The binder covered a patch of a HigA family addiction module antidote protein from Gammaproteobacteria. The patch comprised a proline-containing loop near the N-terminus, a helix bearing acidic side chains, and a hydrophobic face of a later helix.

Target sequence: MTMINPPHPGGLIAEYLEDYGVSLRALARDLDVSPSALSKVATGKTAISPDMALRLEAGLGIAARLWLAMQAAYDLSRARAVLDLSRVVPSPHTHNALTH

The starting binder, an antibody Fv: VH: EVQLVESGGGLIQPGGSLRLSCVVSGFTLSRNKMSWIRQAPGKGLEWVSVIETDGSTLYADSVKGRFTISRDSSQNTLYLQMNSLRAEDTAVYYCARDQFFRLAWGQGTLVTVSS VL: DIQMTQSPSPLSASVGDRVTITCQASQDVLIFVNWYQQKPGKAPKLLIHDASKLAAGVPSRFSGSGSGTDFTFTISSLQPEDIATYYCQQGFYYPLTFGGGTKVEIK

Predicted complex (target, then binder):
């Protein structure tokens, strides 16, 4: 099954700002980060770090592990689009275990 | 108040073309992801297409190459151009505002593809 | 594509019964499952979003739970106005995908 386009998790932040009429500066202040750092995450220019994930958990109530899982899904999707795995040799000992 | 109003449905023969419209109000069309979802009579829901805020588009495999999603931000109108229509395209077509994958639905417009 | 397997379908119950509908995703969708109610001739209406969050104006007898691949929707005490078809939907990846629906009827 091919996942075509998981969003950058920063999009959830951008939707929050728009939906509730919250300024980026106000949210950055509440999260104790610079507006520039928050802007880069919200626009998808930088990944959500564990530090940012914990701040988003404390501020928005979405668990840090969910922020990091969304970031990982996004990163894997982009990596699969560009990586050439044809020279990777599957292990005969562990590869082909049925996945769930 | 957010409103989505679909129009342009009707009866068409197989192989024909039809353009659906969705006029939106209460939000800025170009700043929101917009999707089309359809439901065949008595059947379940099927996602058809999305247009992202940057204008990029995705399509369900069942409609790729036949359907084109587009928008006109000056008229707050989303479109679905449907070509080479088949009987299995018969459905109520809903437009939807896609807010982090939560859908806010219009009332739908019926497309019937029949000889 | 992520397949959403919904059960039971259909479901028949009495007024006052606790109704439970389940939905299984073919892969991890975290908490991003929504539940919709659809009455005949109407558009679907959002009841539950992000697995467990009640949408505005939705009665508290509706609830949801789950994460990962297994999700549950519950009506704690079925009312006559709850006759409808209920759909789960994963909201994490495109294409967005829906369960097959559960038509809830009163016996």
């Amino acid at each position: 099954m091919t996942m075509i386009n998981p969003p950058h998790p920063g999009g959830l932040i951008a939707e929050y700002l728009e939906d509730y009429g919250v300024s980026l500066r106000a949210l950055a202040r509440d999260l104790d980060v610079s507006p520039s750092a928050l802007s880069k995450v919200a626009t998808g220019k930088t990944a959500i770090s564990p530090d940012m994930a914990l701040r988003l958990e404390a501020g928005l109530g979405i668990a840090a592990r969910l922020w990091l899982a969304m970031q990982a899904a996004y990163d894997l999707s982009r990596a699969r689009a560009v990586l050439d795995l044809s020279r990777v040799v599957p292990s005969p000992h562990t590869h082909n275990a049925l996945t769930h | 108040e957010v409103q989505l109003v679909e129009s342009g449905g009707g009866l068409i023969q197989p192989g024909g073309s039809l353009r659906l419209s969705c006029v939106v109000s209460g939000f800025t069309l170009s700043r929101n992801k917009m999707s089309w979802i359809r439901q065949a009579p008595g059947k379940g829901l099927e996602w058809v297409s999305v247009i992202e805020t940057d204008g990029s588009t995705l399509y369900a495999d069942s409609v790729k190459g036949r359907f084109t999603i587009s928008r006109d931000s000056s008229q707050n109108t989303l479109y679905l151009q449907m070509n080479s229509l088949r009987a299995e395209d018969t459905a109520v077509y809903y437009c939807a505002r896609d807010q982090f994958f939560r859908l806010a639905w219009g009332q739908g417009t019926l497309v019937t593809v029949s000889s | 594509d992520i397949q959403m397997t919904q059960s039971p379908s259909p479901l028949s119950a009495s007024v006052g019964d606790r109704v439970t509908i389940t939905c299984q995703a073919s892969q991890d969708v975290l908490i991003f499952v929504n539940w919709y109610q659809q009455k005949p001739g109407k558009a679907p209406k959002l009841l539950i979003h992000d697995a467990s969050k009640l949408a505005a104006g939705v009665p508290s007898r509706f609830s949801g739970s789950g994460s990962g691949t297994d999700f549950t929707f519950t009506i704690s005490s079925l009312q006559p106005e709850d006759i409808a078809t209920y759909y789960c939907q994963q909201g994490f990846y495109y294409p967005l995908t829906f369960g097959g629906g559960t038509k809830v009827e009163i016996k």

Numbering ran sequentially along each chain, and residues without a VH or VL label belong to the target. Structures and outcomes alike were computed, with no experiment behind any verdict. Each round mutated the best design so far, called the reference.

At the start, VH K33, VH R97 and VH Q99 made polar contacts with E15 or D19, while VL L30, VL I31, VL F32 and VL F92 covered the hydrophobic helix.

In round 1, the binder carrying VH E52R was predicted to bind less strongly. This CDR-H2 glutamate had no consistent target partner, and the variant could not be placed reliably, so the contacts did not explain the cost of reversing the charge.

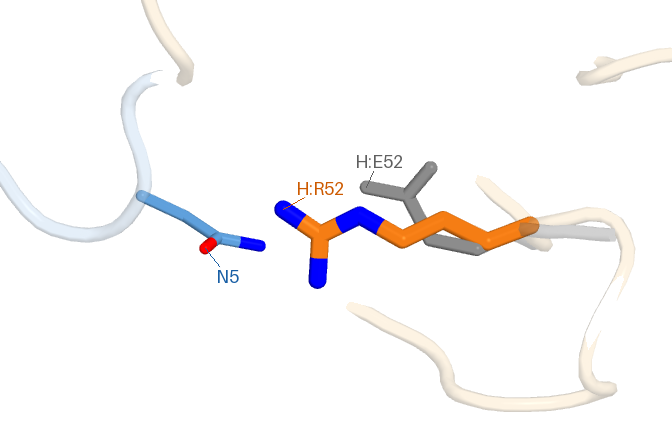
VH E52R overlaid on the reference pose near N5, with the old side chain gray, the new one orange and the target blue. Here and below, any dashes link polar atoms that lie close in one sampled model; the description keeps to bonds found in a majority of the models.

As a result of VL L30I/Y93T in round 2, much predicted affinity was lost. VL L30 had rested against L66 and A69, and VL Y93 against P6. The variant had no dependable pose. Aromatic rings stack well on proline, which threonine probably could not reproduce, but neither mutation was tested alone.

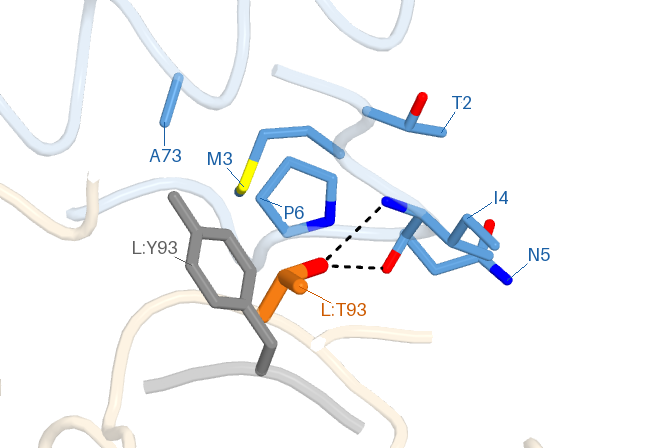
VL Y93T beside the target stretch from T2 to P6, and A73.

For VH R31K with VL F92V in round 3, the predicted direction of binding was downward. VH R31 had only grazed E18, whereas VL F92 in CDR-L3 had lain against M70 and A73. The missing ring seemed the likelier cause, although this pair, whose placement was uncertain, could not establish that.

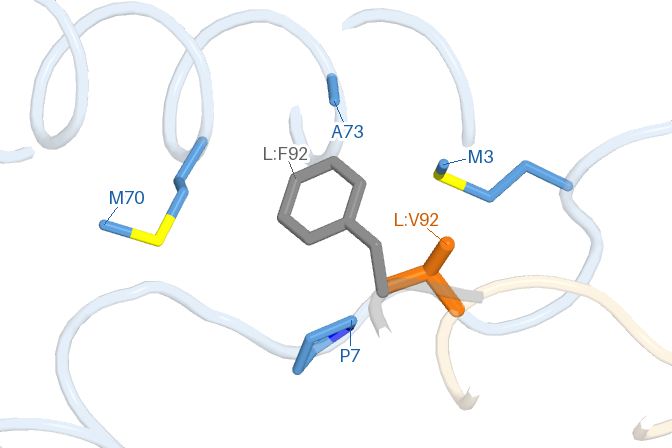
VL F92V with M3, P7, M70 and A73.

Given VH Q99R in round 4, predicted binding rose sharply. The CDR-H3 glutamine had hydrogen-bonded to D19; arginine formed salt bridges with both E18 and D19 and leaned on E15. A long, positive side chain plausibly suited this acidic cluster. Elsewhere, VH V50, VH E52 and VH S56 closed around M3, while VH F100 left M70. The variant became the reference.

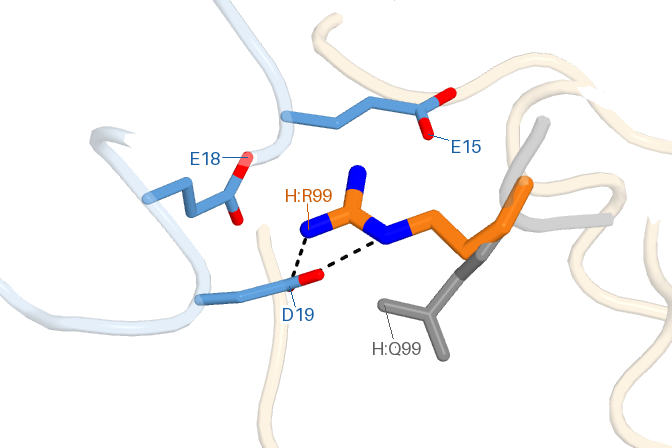
VH Q99R facing E15, E18 and D19.

Applied in round 5, VH F100S with VL F92V was predicted to be highly detrimental. VH F100 had spread across P7, H8, P9, G11, L12 and E15, with a backbone hydrogen bond to E15, and VL F92 had covered M70 and A73. No trustworthy pose emerged, perhaps because the smaller side chains buried too little surface.

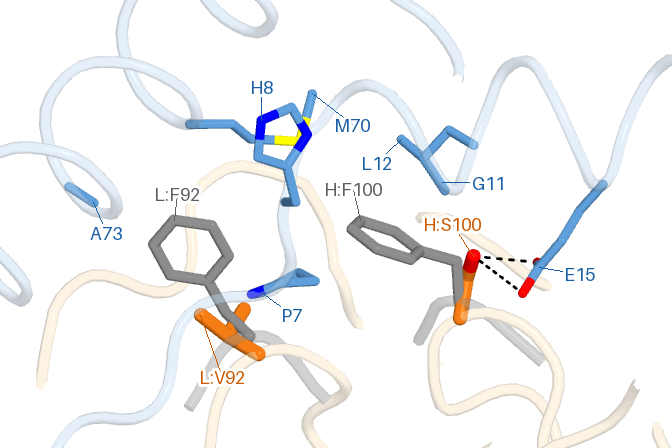
VH F100S and VL F92V among P7, H8, G11, L12, E15, M70 and A73.

With VL F92V alone in round 6, the binder was expected to bind far less strongly. Even with VH F100 intact, the complex could not be modelled with confidence. Valine is hydrophobic too, so the position seemed to need the reach or flat face of phenylalanine to span M70 and A73.

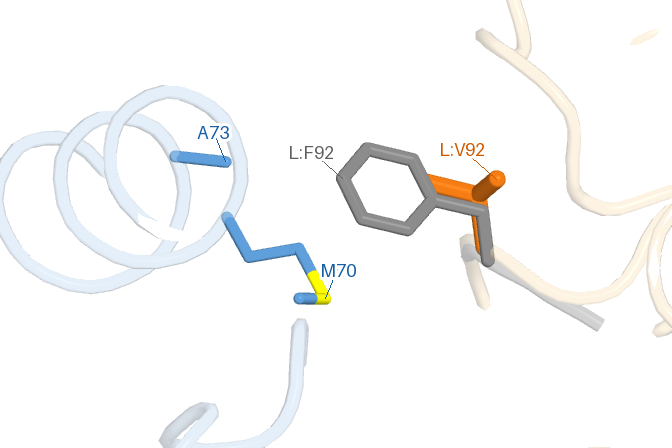
VL F92V next to M70 and A73.

Through VH T57N/D98E in round 7, predicted affinity was gained. The local contacts did not show why: VH T57 had made backbone hydrogen bonds with M1 and M3, the asparagine merely brushed M3, and either acid at VH 98 hardly reached E15. The benefit may have been indirect, since VH F100 left P7 and gained Y16 and D19, while VH F101 gained L12. Both mutations entered the reference.

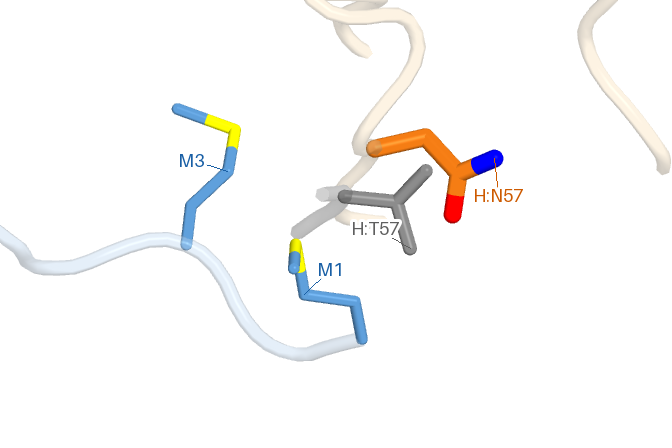
VH T57N near M1 and M3.

For VH F101A in round 8, the binding prediction pointed steeply downward. This CDR-H3 ring had touched both L12 and M70, linking the two helices. Alanine held no lasting contact, and the pose shifted, taking VH V50, VH E52 and VH L58 off M3. A methyl group was presumably too small to bridge that hydrophobic gap.

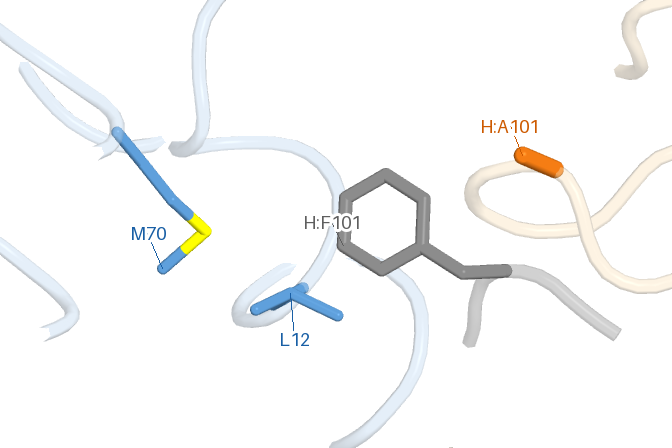
VH F101A with L12 and M70.

Given VH N32K/K33W/E52Y with VL Y93F in round 9, modelled binding dropped heavily. VH N32 had lightly touched E18, and VH K33 had skimmed P7 and E15; firmer packing had come from VH E52 on M3 and VL Y93 on N5 and P6. The variant's placement was unresolved, and no single mutation could be blamed.

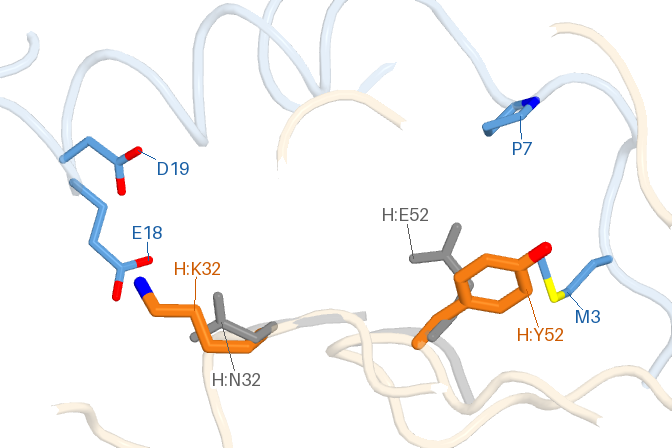
VH N32K/E52Y overlaid on the reference pose, with M3, P7, E18 and D19.

In round 10, VH R31Q/S56N/F101Y with VL Y94S was predicted to be very harmful to binding. The three VH positions lost their hold on the target, including the packing against E18, L12 and M70. VL Y94 had lain against M3 and N5 with a backbone hydrogen bond to N5, whereas serine only skimmed that loop, and the pose moved. A hydroxyl at a hydrophobic site and a missing ring beside the loop were both plausible causes.

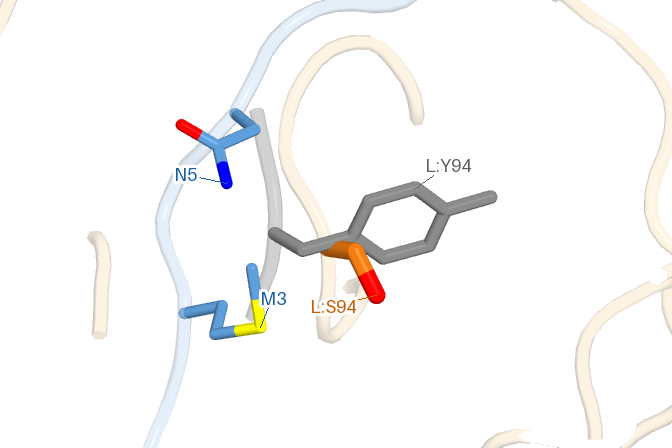
VL Y94S beside M3 and N5.

Mutated by VH K33Y/V50L/R99K and VL L30F in round 11, the binder was predicted to bind much less strongly. It took a different pose, in which VH Y33 and VH L50 found no stable partners and VH K99 kept the salt bridge to E18 but not to D19. VL F30 added A73 to its predecessor's contacts, a reminder that wider packing at one position need not mean a better interface.

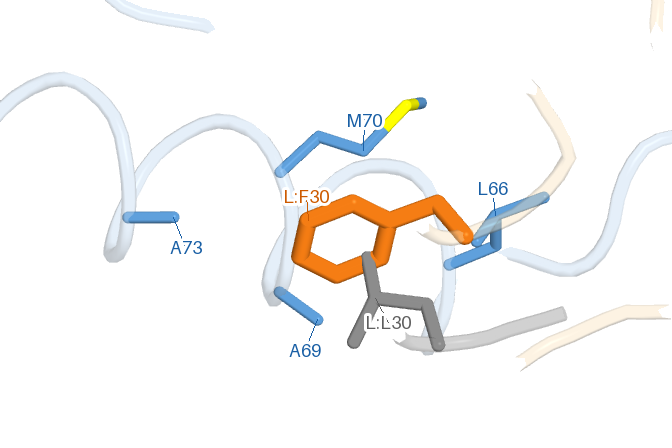
VL L30F with L66, A69, M70 and A73.

As a result of VH L58Y in round 12, predicted affinity was lost. The CDR-H2 leucine had sat against M3, but tyrosine met I4 in a shifted pose. M3 left VH V50, VH E52 and VL Y94 for VL I2 and VL Q27, suggesting that, among these neighbours, the larger ring displaced the target's N-terminal segment.

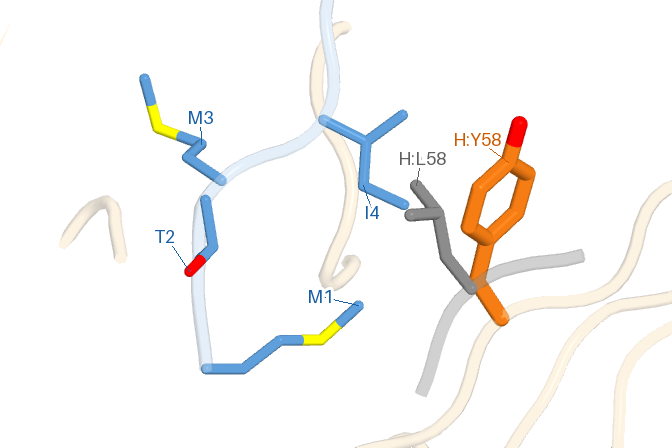
VH L58Y alongside M1, T2, M3 and I4.

For VH E52R with VL Y94W in round 13, predicted binding showed no clear movement either way. VH position 52 lost M3, and the tryptophan lay against N5 and P7 without the earlier backbone hydrogen bond. A salt bridge from VH K33 to E15 and packing of VH F101 against P7 may have offset the losses around M3. The reference was kept.

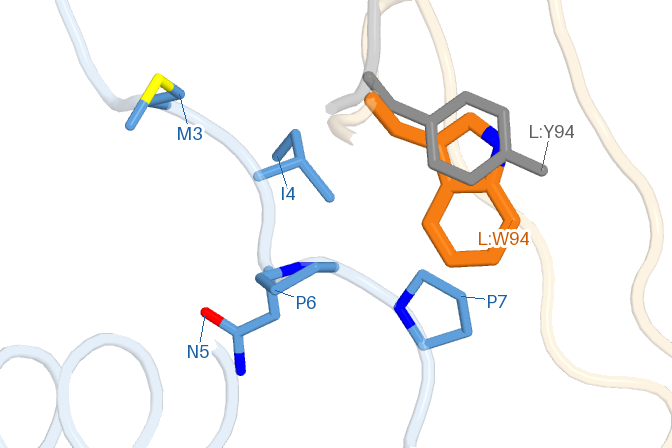
VL Y94W beside the target loop from M3 to P7.

Given VH E52R/L58Y/R99K with VL Y94W in round 14, predicted binding rose. VH Y58 and VL W94 both settled against M3, which VH R52 only brushed, and the tryptophan kept the backbone hydrogen bond to N5. VH K99 bridged to both E18 and D19, so lysine could serve there. All four mutations had appeared earlier without a gain, suggesting that their effects depended on one another. Together they were carried into the reference.

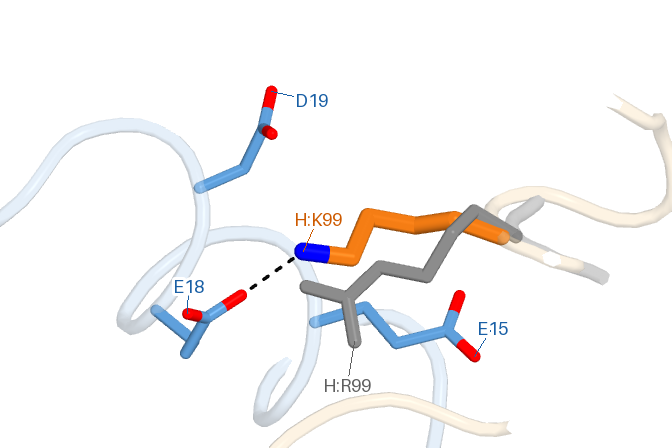
VH R99K facing E15, E18 and D19.

Applied in round 15, VH F100Y with VL L30G was predicted to be strongly detrimental. VH F100 had rested on E15, Y16 and D19, and VL L30 on L66, A69 and M70. The variant gave no reliable pose. Glycine removed a hydrophobic side chain and tyrosine added a hydroxyl to accommodate, and either could have mattered.

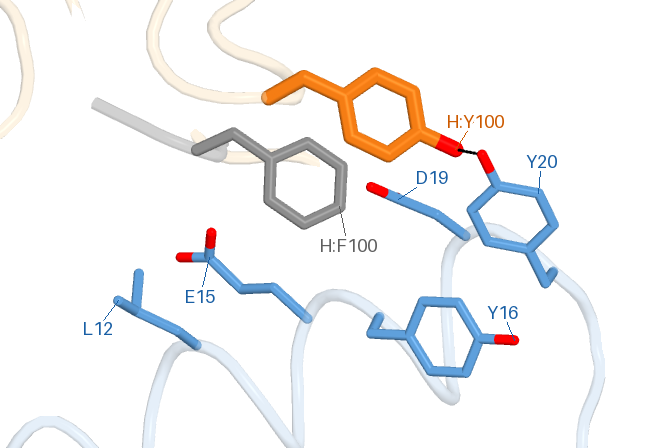
VH F100Y among L12, E15, Y16, D19 and Y20.

The best design came from round 14 and carried VH E52R/T57N/L58Y/D98E/Q99K with VL Y94W. Its interface was modelled confidently, and it was predicted to bind far better than the start.

Its sequence: VH: EVQLVESGGGLIQPGGSLRLSCVVSGFTLSRNKMSWIRQAPGKGLEWVSVIRTDGSNYYADSVKGRFTISRDSSQNTLYLQMNSLRAEDTAVYYCAREKFFRLAWGQGTLVTVSS VL: DIQMTQSPSPLSASVGDRVTITCQASQDVLIFVNWYQQKPGKAPKLLIHDASKLAAGVPSRFSGSGSGTDFTFTISSLQPEDIATYYCQQGFYWPLTFGGGTKVEIK

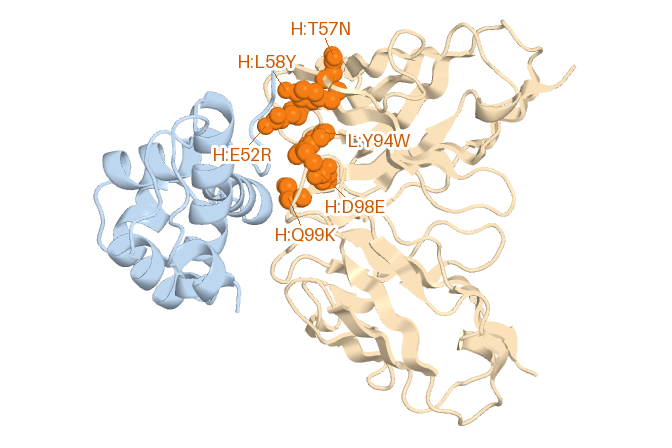
The whole final complex, with the target pale blue, the binder pale orange and side chains that differ from the start as orange spheres.

Overall, the predictions favored a long positive side chain at VH 99, arginine or lysine, placed to reach both E18 and D19. They favored phenylalanine at VH 101, against L12 and M70, and at VL 92, against M70 and A73; shrinking either alone was very costly. Keeping VH F100 on the acidic helix, VL L30 on the hydrophobic helix and VL Y93 on P6 also looked advisable, though that evidence came only from combined mutations. Around M3 and N5, they favored aromatic rings at VH 58 and VL 94 as part of a set with VH R52 and VH K99. The changes to avoid were small replacements for the interface rings and a larger side chain at VH 58 introduced on its own.